Fitting a nanobody to a YdhG-like protein

The surface this nanobody covers is a patch of beta strands bordered by loops, with aromatic side chains among polar and charged ones. It belongs to a YdhG-like domain-containing protein from Actinomycetota. Every structure and binding change here is a computational prediction rather than an observation.

The target: MQAYIAAMPDWKSGVGRRLDALIERTVPGVRKAVKWNSPLYGGEGEGWFLGIHCFKRYVKLAFFRGTSLDPMPPGESRSNDTRYFHIHEGDDLDERQLADWVRQASQLPGERM

The starting nanobody: QVQLQESGGGLVQAGGSLRLSCAASGNTFSTYIYGWYRQAPGKEREFVAGISNEGSTKYADSVKGRFTISRDNAKNTVYLQMNSLKPEDTAVYYCAVIEGFLIDDLGNVLYWGQGTQVTVSS

Computed backbone of the complex, before any changes:
Amino acid sequence: MQAYIAAMPDWKSGVGRRLDALIERTVPGVRKAVKWNSPLYGGEGEGWFLGIHCFKRYVKLAFFRGTSLDPMPPGESRSNDTRYFHIHEGDDLDERQLADWVRQASQLPGERM
Amino acid sequence: QVQLQESGGGLVQAGGSLRLSCAASGNTFSTYIYGWYRQAPGKEREFVAGISNEGSTKYADSVKGRFTISRDNAKNTVYLQMNSLKPEDTAVYYCAVIEGFLIDDLGNVLYWGQGTQVTVSS
């Protein structure tokens, strides 16, 4: 995990560190893995509640049970359950909203990867 | 940078089997994530199966239990074993290099192969 975050290009490494810290303090004992070339975060049990992937121009958060979150993350997906949130360079991160989504998502059944 | 060449398509009767192969060129085969996609006439291209660089697999619900994706890093080749084929499986099948875990998002495809036709007759 930490080696992957440190290797993230440009401004994305800083976003990655900030997100990782937020997730850890929101979900103590959170499980972490790098699978499918992407950071994944899981609660208790098997499965993952959040994935992070770096794209050229943004960082994408995938909440695998995102349609069960309140408020629902704005990014639509092709799946019935997953919702996305995009972070661009220079965005002001709403850490309160992000932490709230992370807390809710961690309490839902995880996605097998 | 990466070229993908599919083979093994053809005509098969319903209930039959085919094995598709995808030969990849390039220096980083073992680090890439690969997938198989398909496009039936008049439909959008859809995800079929994906295999991570660590060997984890994911399948579309419509093919789960019938299709198996695999990879051979020594031969730089990805395979799709298709069993219990149905007429609904008729499509052009494409090999692809995928950027990450969002395998059902076509925007995550870095490189496409040329495609191979699979036709399943009743």

Numbering runs sequentially along each chain, without an antibody numbering scheme. Mutations are always in the nanobody, and each variant is built on and compared with the template, the best design so far. At the start, the nanobody's CDR1 and CDR2 loops gather around the target's Trp36, while Phe101 in CDR3 lies across the strands.

Does G50H with L102Y and D104Y gain binding? No, predicted binding is neutral. In CDR3, Tyr102 extends beyond target Tyr84 to His53, Phe55, Lys60 and Ala62, and Tyr104 finds Arg78 and Ser79. His50 in CDR2 settles against target Trp36, but the nanobody's Lys58 and Ile103 leave it, perhaps cancelling the gains.

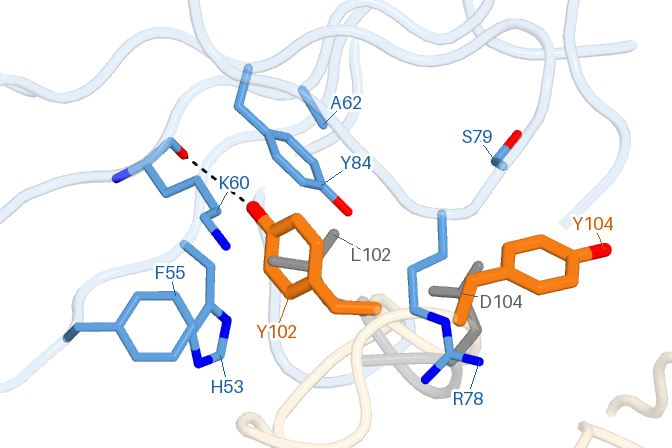
L102Y and D104Y near target Phe55, Arg78 and Tyr84, with old side chains gray, new ones orange and target residues blue. Here and below, any dashes link polar atoms that lie close in one sampled model; a bond that most other predictions lack is treated as absent in the text.

How does the set I51T, T57S, L102I and N108L affect affinity? The predicted effect is neutral. Ile102 keeps target Tyr84 and adds Lys60 and Phe55, which Leu108 also meets, to no clear benefit. CDR2 positions 51 and 57 only graze target Trp36, before and after.

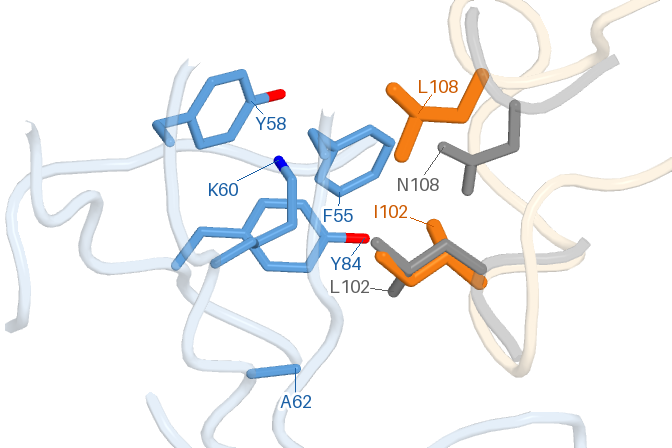
L102I and N108L beside target Phe55, Lys60 and Tyr84.

Keep or cut G100R with L102I? Cut, as predicted binding worsens and no reliable pose emerges. Ile102 was just tolerated, so suspicion falls on CDR3's Gly100, where arginine may be too bulky beside target Trp36, Ser38 and His53.

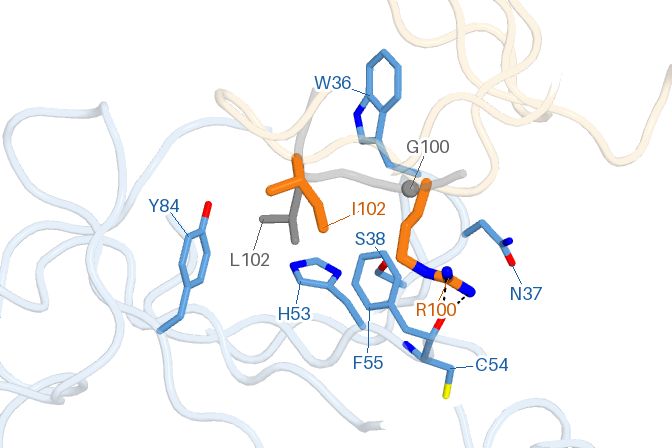
G100R and L102I near target Trp36, His53 and Tyr84.

Would S52L, E54D and L102A compromise the hold? Yes, the model predicts a large loss and an uncertain pose. Ser52 in CDR2 sits against target Trp36, where leucine may not fit, while Ala102 offers less to Tyr84. Position 54 was only a marginal contact.

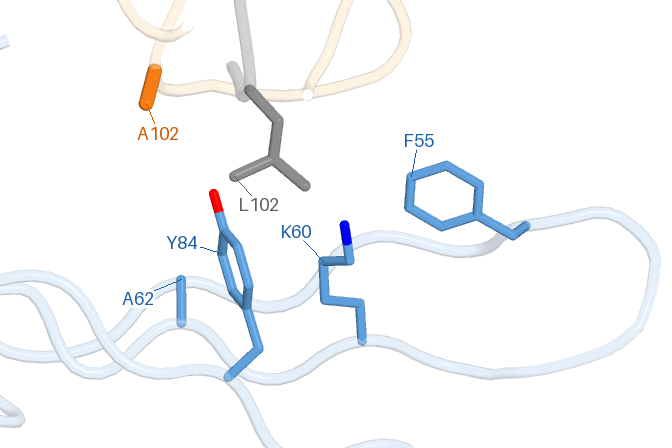
L102A facing target Phe55, Lys60, Ala62 and Tyr84.

Is the interaction reinforced by I33T, S52I, F101A and N108I? No, it is predicted to be badly undermined, with no trustworthy pose. Alanine removes the ring that covered target Gly51, Ile52, His53, Ala62 and Phe64, a plausible cause. But the nanobody's Ile33 and Ser52, both against target Trp36, change too.

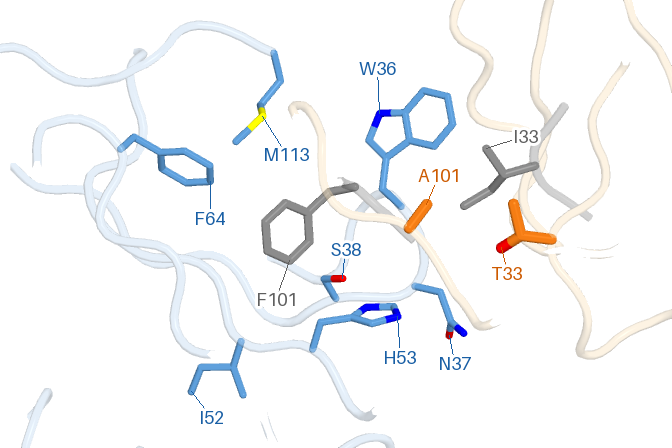
F101A and I33T among target Trp36, His53 and Phe64.

Could T31R, I51V, N53T and D104G boost affinity? No, computed binding drops and the pose becomes doubtful. The first three positions only brush target Trp36 or Asn37, and Asp104 has no steady partner, so the contacts leave this loss unexplained.

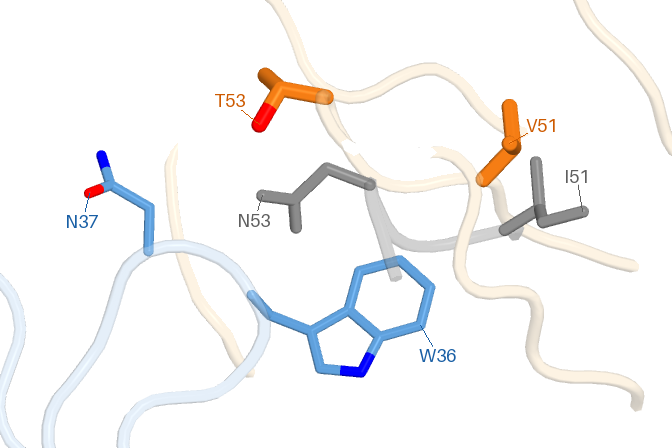
N53T and I51V near target Trp36 and Asn37.

Is G50Y with E99A and F101P a gain-of-binding variant? No, predicted binding falls sharply, and the nanobody cannot be placed reliably. In CDR3, alanine drops Glu99's contact with target His53, while proline replaces the central ring and restricts the backbone. Either could matter, as could tyrosine's bulk near target Trp36.

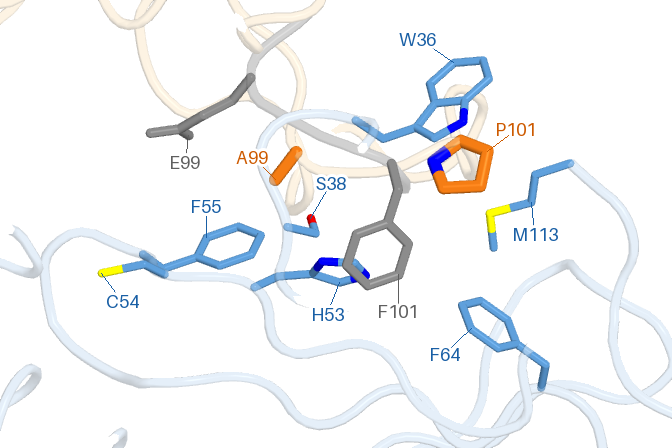
F101P and E99A near target Trp36, His53 and Phe55.

Do S56P and D104L help or harm affinity? They harm it, by prediction, and leave the pose uncertain. Ser56 rests against target Trp36, and proline may distort CDR2 there. Leu104 replaces a charged residue that had no stable contact to lose.

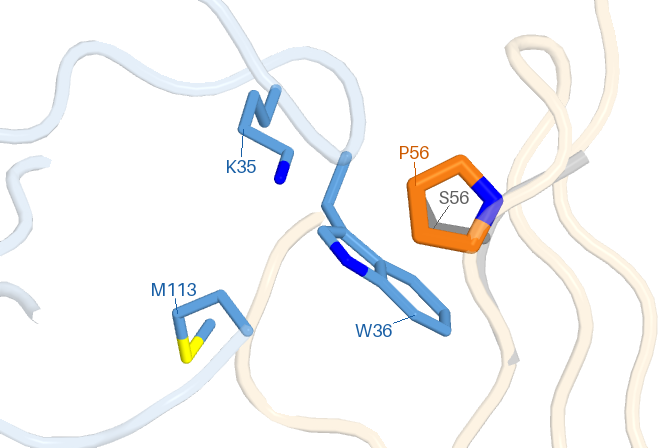
S56P, overlaid on the template's pose, near target Lys35, Trp36 and Met113.

What is the call on N53Y, G100I and L106S? Cut, since modelled binding is far worse, with no dependable pose. Gly100 again gains a side chain where room may be scarce. Tyr53 adds bulk near target Asn37, and Ser106 shortens the leucine that lay along target Arg78.

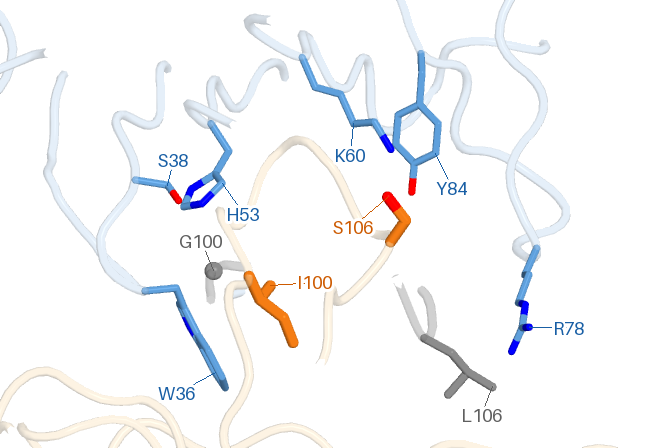
G100I and L106S, overlaid on the template's pose, near target His53, Arg78 and Tyr84.

Would S52A with I103P loosen the grip? Unlikely, as the hold is predicted to tighten. Both positions still touch target Trp36. The nanobody's Thr31 gains a backbone hydrogen bond to target Asn37, Glu54 reaches target Lys35, and Phe101 reaches target Lys60. Alanine may seat the tryptophan more snugly, and proline may steady CDR3. This variant becomes the template.

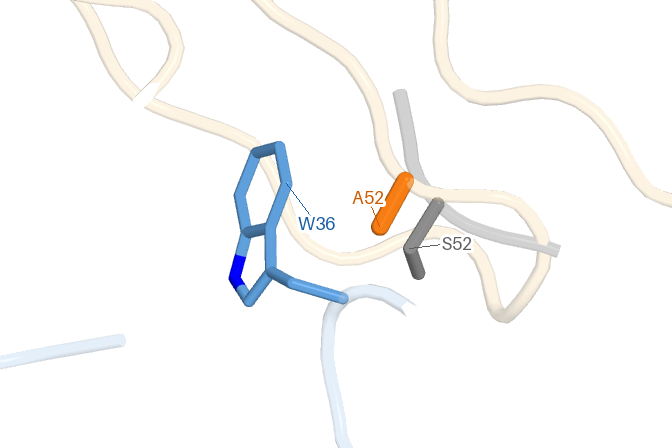
S52A beside target Trp36.

Do I33A, A52P, T57Y and P103A strengthen the interaction? No, they are expected to weaken it greatly, and the pose is unresolved. All four lie around target Trp36. Trimming Ile33 and Pro103 while putting proline and tyrosine into CDR2 probably spoils the fit around its ring.

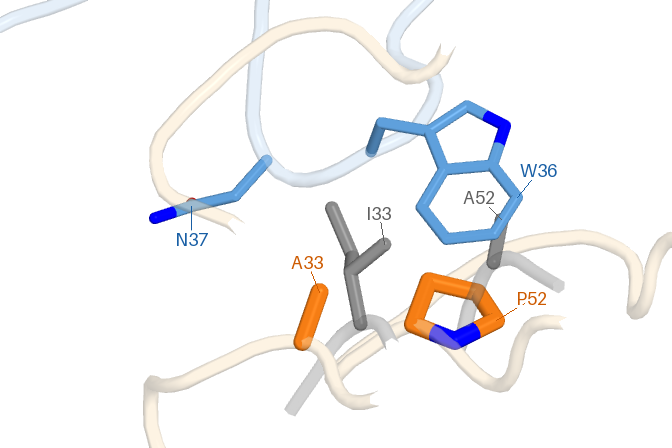
I33A and A52P beside target Trp36 and Asn37.

Could A52D, E99R and L102D raise affinity? No, predicted binding declines. Asp52 puts a charge against target Trp36, and Asp102 trades packing on Phe64, Thr82 and Tyr84 for a hydrogen bond to Tyr84. Arg99 keeps target Phe55 and bonds to Asn37 but leaves His53. The nanobody's Thr31 and Asn53 lose their bonds to target Asn37, and a new salt bridge from Glu44 to target Arg78 apparently cannot compensate.

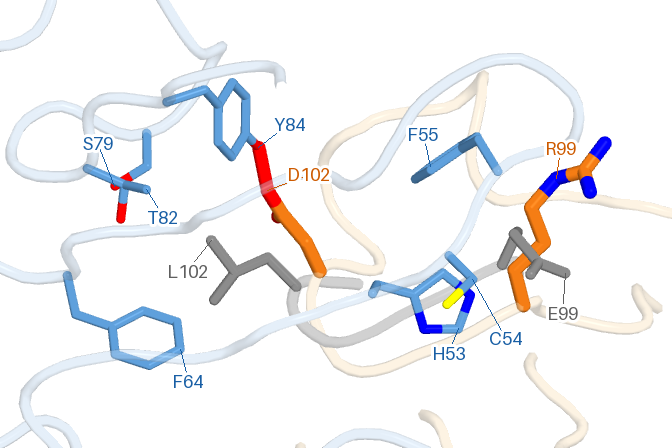
E99R and L102D near target His53, Phe55 and Tyr84.

Does I33L with G107S gain binding? No, computed binding is about level. Leucine covers target Trp36 and Asn37 as isoleucine did, and Ser107 stays peripheral in CDR3. New hydrogen bonds from Glu99 and Asn108, to target His53 and Tyr84 respectively, bring no evident advantage.

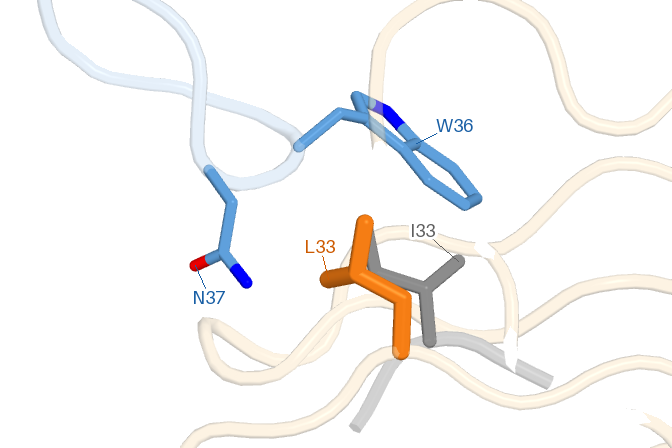
I33L against target Trp36 and Asn37.

Is the combination I51V, F101L and L102N enhancing, neutral or detrimental? Enhancing, the model predicts. Leu101 keeps phenylalanine's strand contacts and adds backbone hydrogen bonds to target Trp36 and Ser38, suggesting that the smaller side chain lets CDR3 settle closer. Asn102 retains only target Phe64, but Asp105 and Asn108 now engage target Tyr84. Val51 remains marginal. All three mutations enter the template.

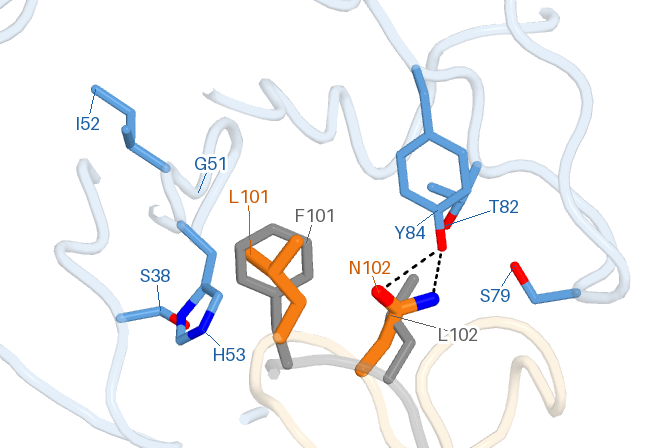
F101L and L102N near target Ser38, His53 and Tyr84.

Should L101I with D105Q be kept? No, predicted binding is much worse and the pose unreliable. Isoleucine branches next to the backbone, which might disturb Leu101's close fit. Glutamine lengthens and neutralizes Asp105, which hydrogen-bonded to target Tyr84 and the backbone of Arg78. Either could be responsible.

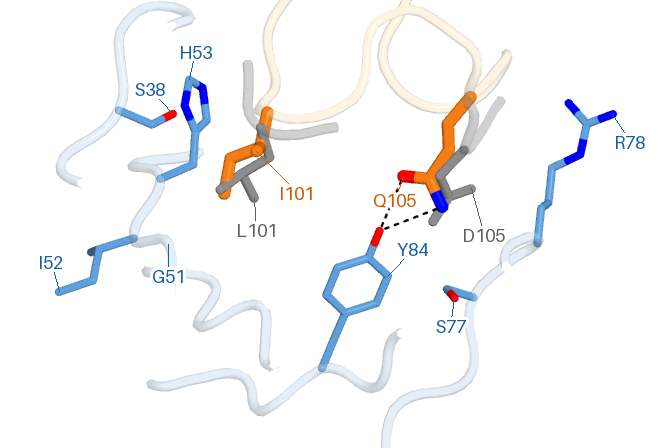
L101I and D105Q near target His53, Arg78 and Tyr84.

Would I33H, E99R, D104R and N108S compromise the hold? Unlikely, since the modelled hold tightens. Asp104 hardly met the target, but Arg104 forms salt bridges with target Asp81 and Glu111 and a hydrogen bond to Thr82, despite the like charge of Arg65 nearby. His33 packs against target Trp36 and bonds to its backbone. These gains plausibly outweigh the bonds that Arg99 loses to target His53 and Ser108 to Lys60 and Tyr84. This becomes the template.

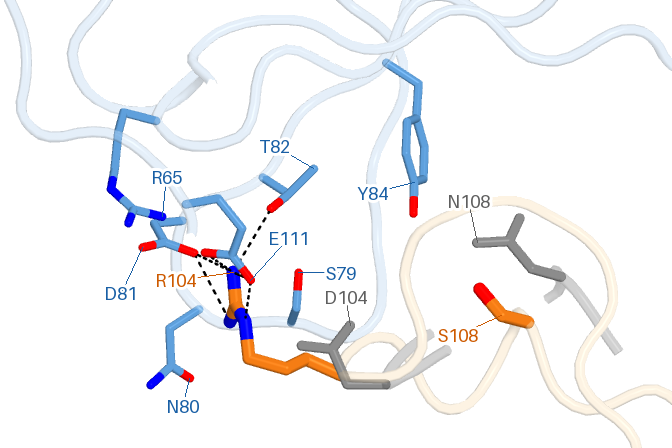
D104R and N108S near target Arg65, Asp81, Tyr84 and Glu111.

Is the interaction reinforced by G50P and R99S? No, a steep loss is predicted, with no credible pose. Serine probably cannot reach target Phe55 as Arg99 did, and proline may strain the backbone at the start of CDR2, near target Trp36.

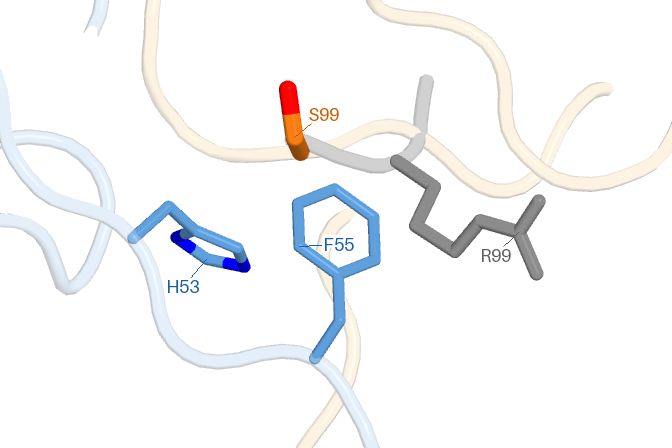
R99S beside target His53 and Phe55.

Could A52S, R99V, L101N and D105H boost affinity? No, computed binding drops steeply and the pose is uncertain. Ser52 worked in the starting design, so the others look likelier causes. Asn101 puts a polar amide on a largely nonpolar patch, Val99 shortens the reach to target Phe55, and His105 replaces the aspartate bonded to target Arg78 and Tyr84.

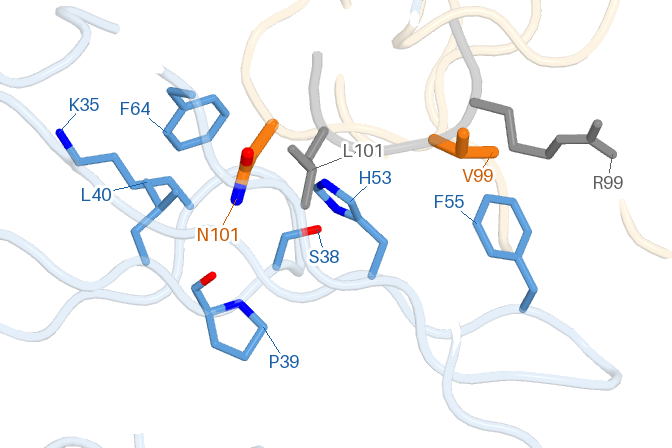
L101N and R99V near target Ser38, His53 and Phe55.

The best design overall carries I33H, I51V, S52A, E99R, F101L, L102N, I103P, D104R and N108S. It is predicted to bind far better than the start, with a confidently modelled interface.

Its sequence: QVQLQESGGGLVQAGGSLRLSCAASGNTFSTYHYGWYRQAPGKEREFVAGVANEGSTKYADSVKGRFTISRDNAKNTVYLQMNSLKPEDTAVYYCAVIRGLNPRDLGSVLYWGQGTQVTVSS

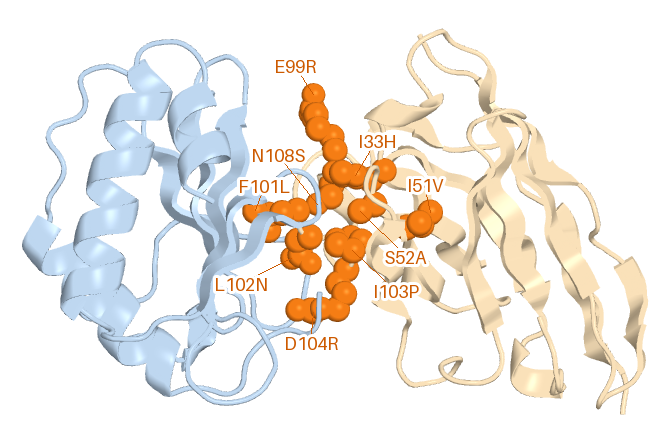
The final complex, with the target pale blue, the nanobody pale orange and side chains that differ from the start as orange spheres.

Because the mutations came in groups, no single one can claim a gain. Still, the predictions favor surrounding target Trp36 with a small residue at nanobody position 52, proline at 103, and a sizeable side chain at 33, such as hydrogen-bonding histidine. They favor leucine, or the original phenylalanine, at 101 to cover the strands around target Ile52 and His53, and a long side chain at 99 to reach Phe55.

Along the polar rim, they favor the nanobody's Arg104 pairing with target Asp81 and Glu111, Asp105 bonding to Arg78 and Tyr84, and Lys58 bridging to Glu111. Position 102 is more forgiving, accepting tyrosine, isoleucine or asparagine. The changes to avoid, each seen only alongside others, are bulk at 100, bulk or charge at 52, proline in CDR2, short side chains at 33 and 99, replacing Asp105, and a small, polar or beta-branched residue at 101.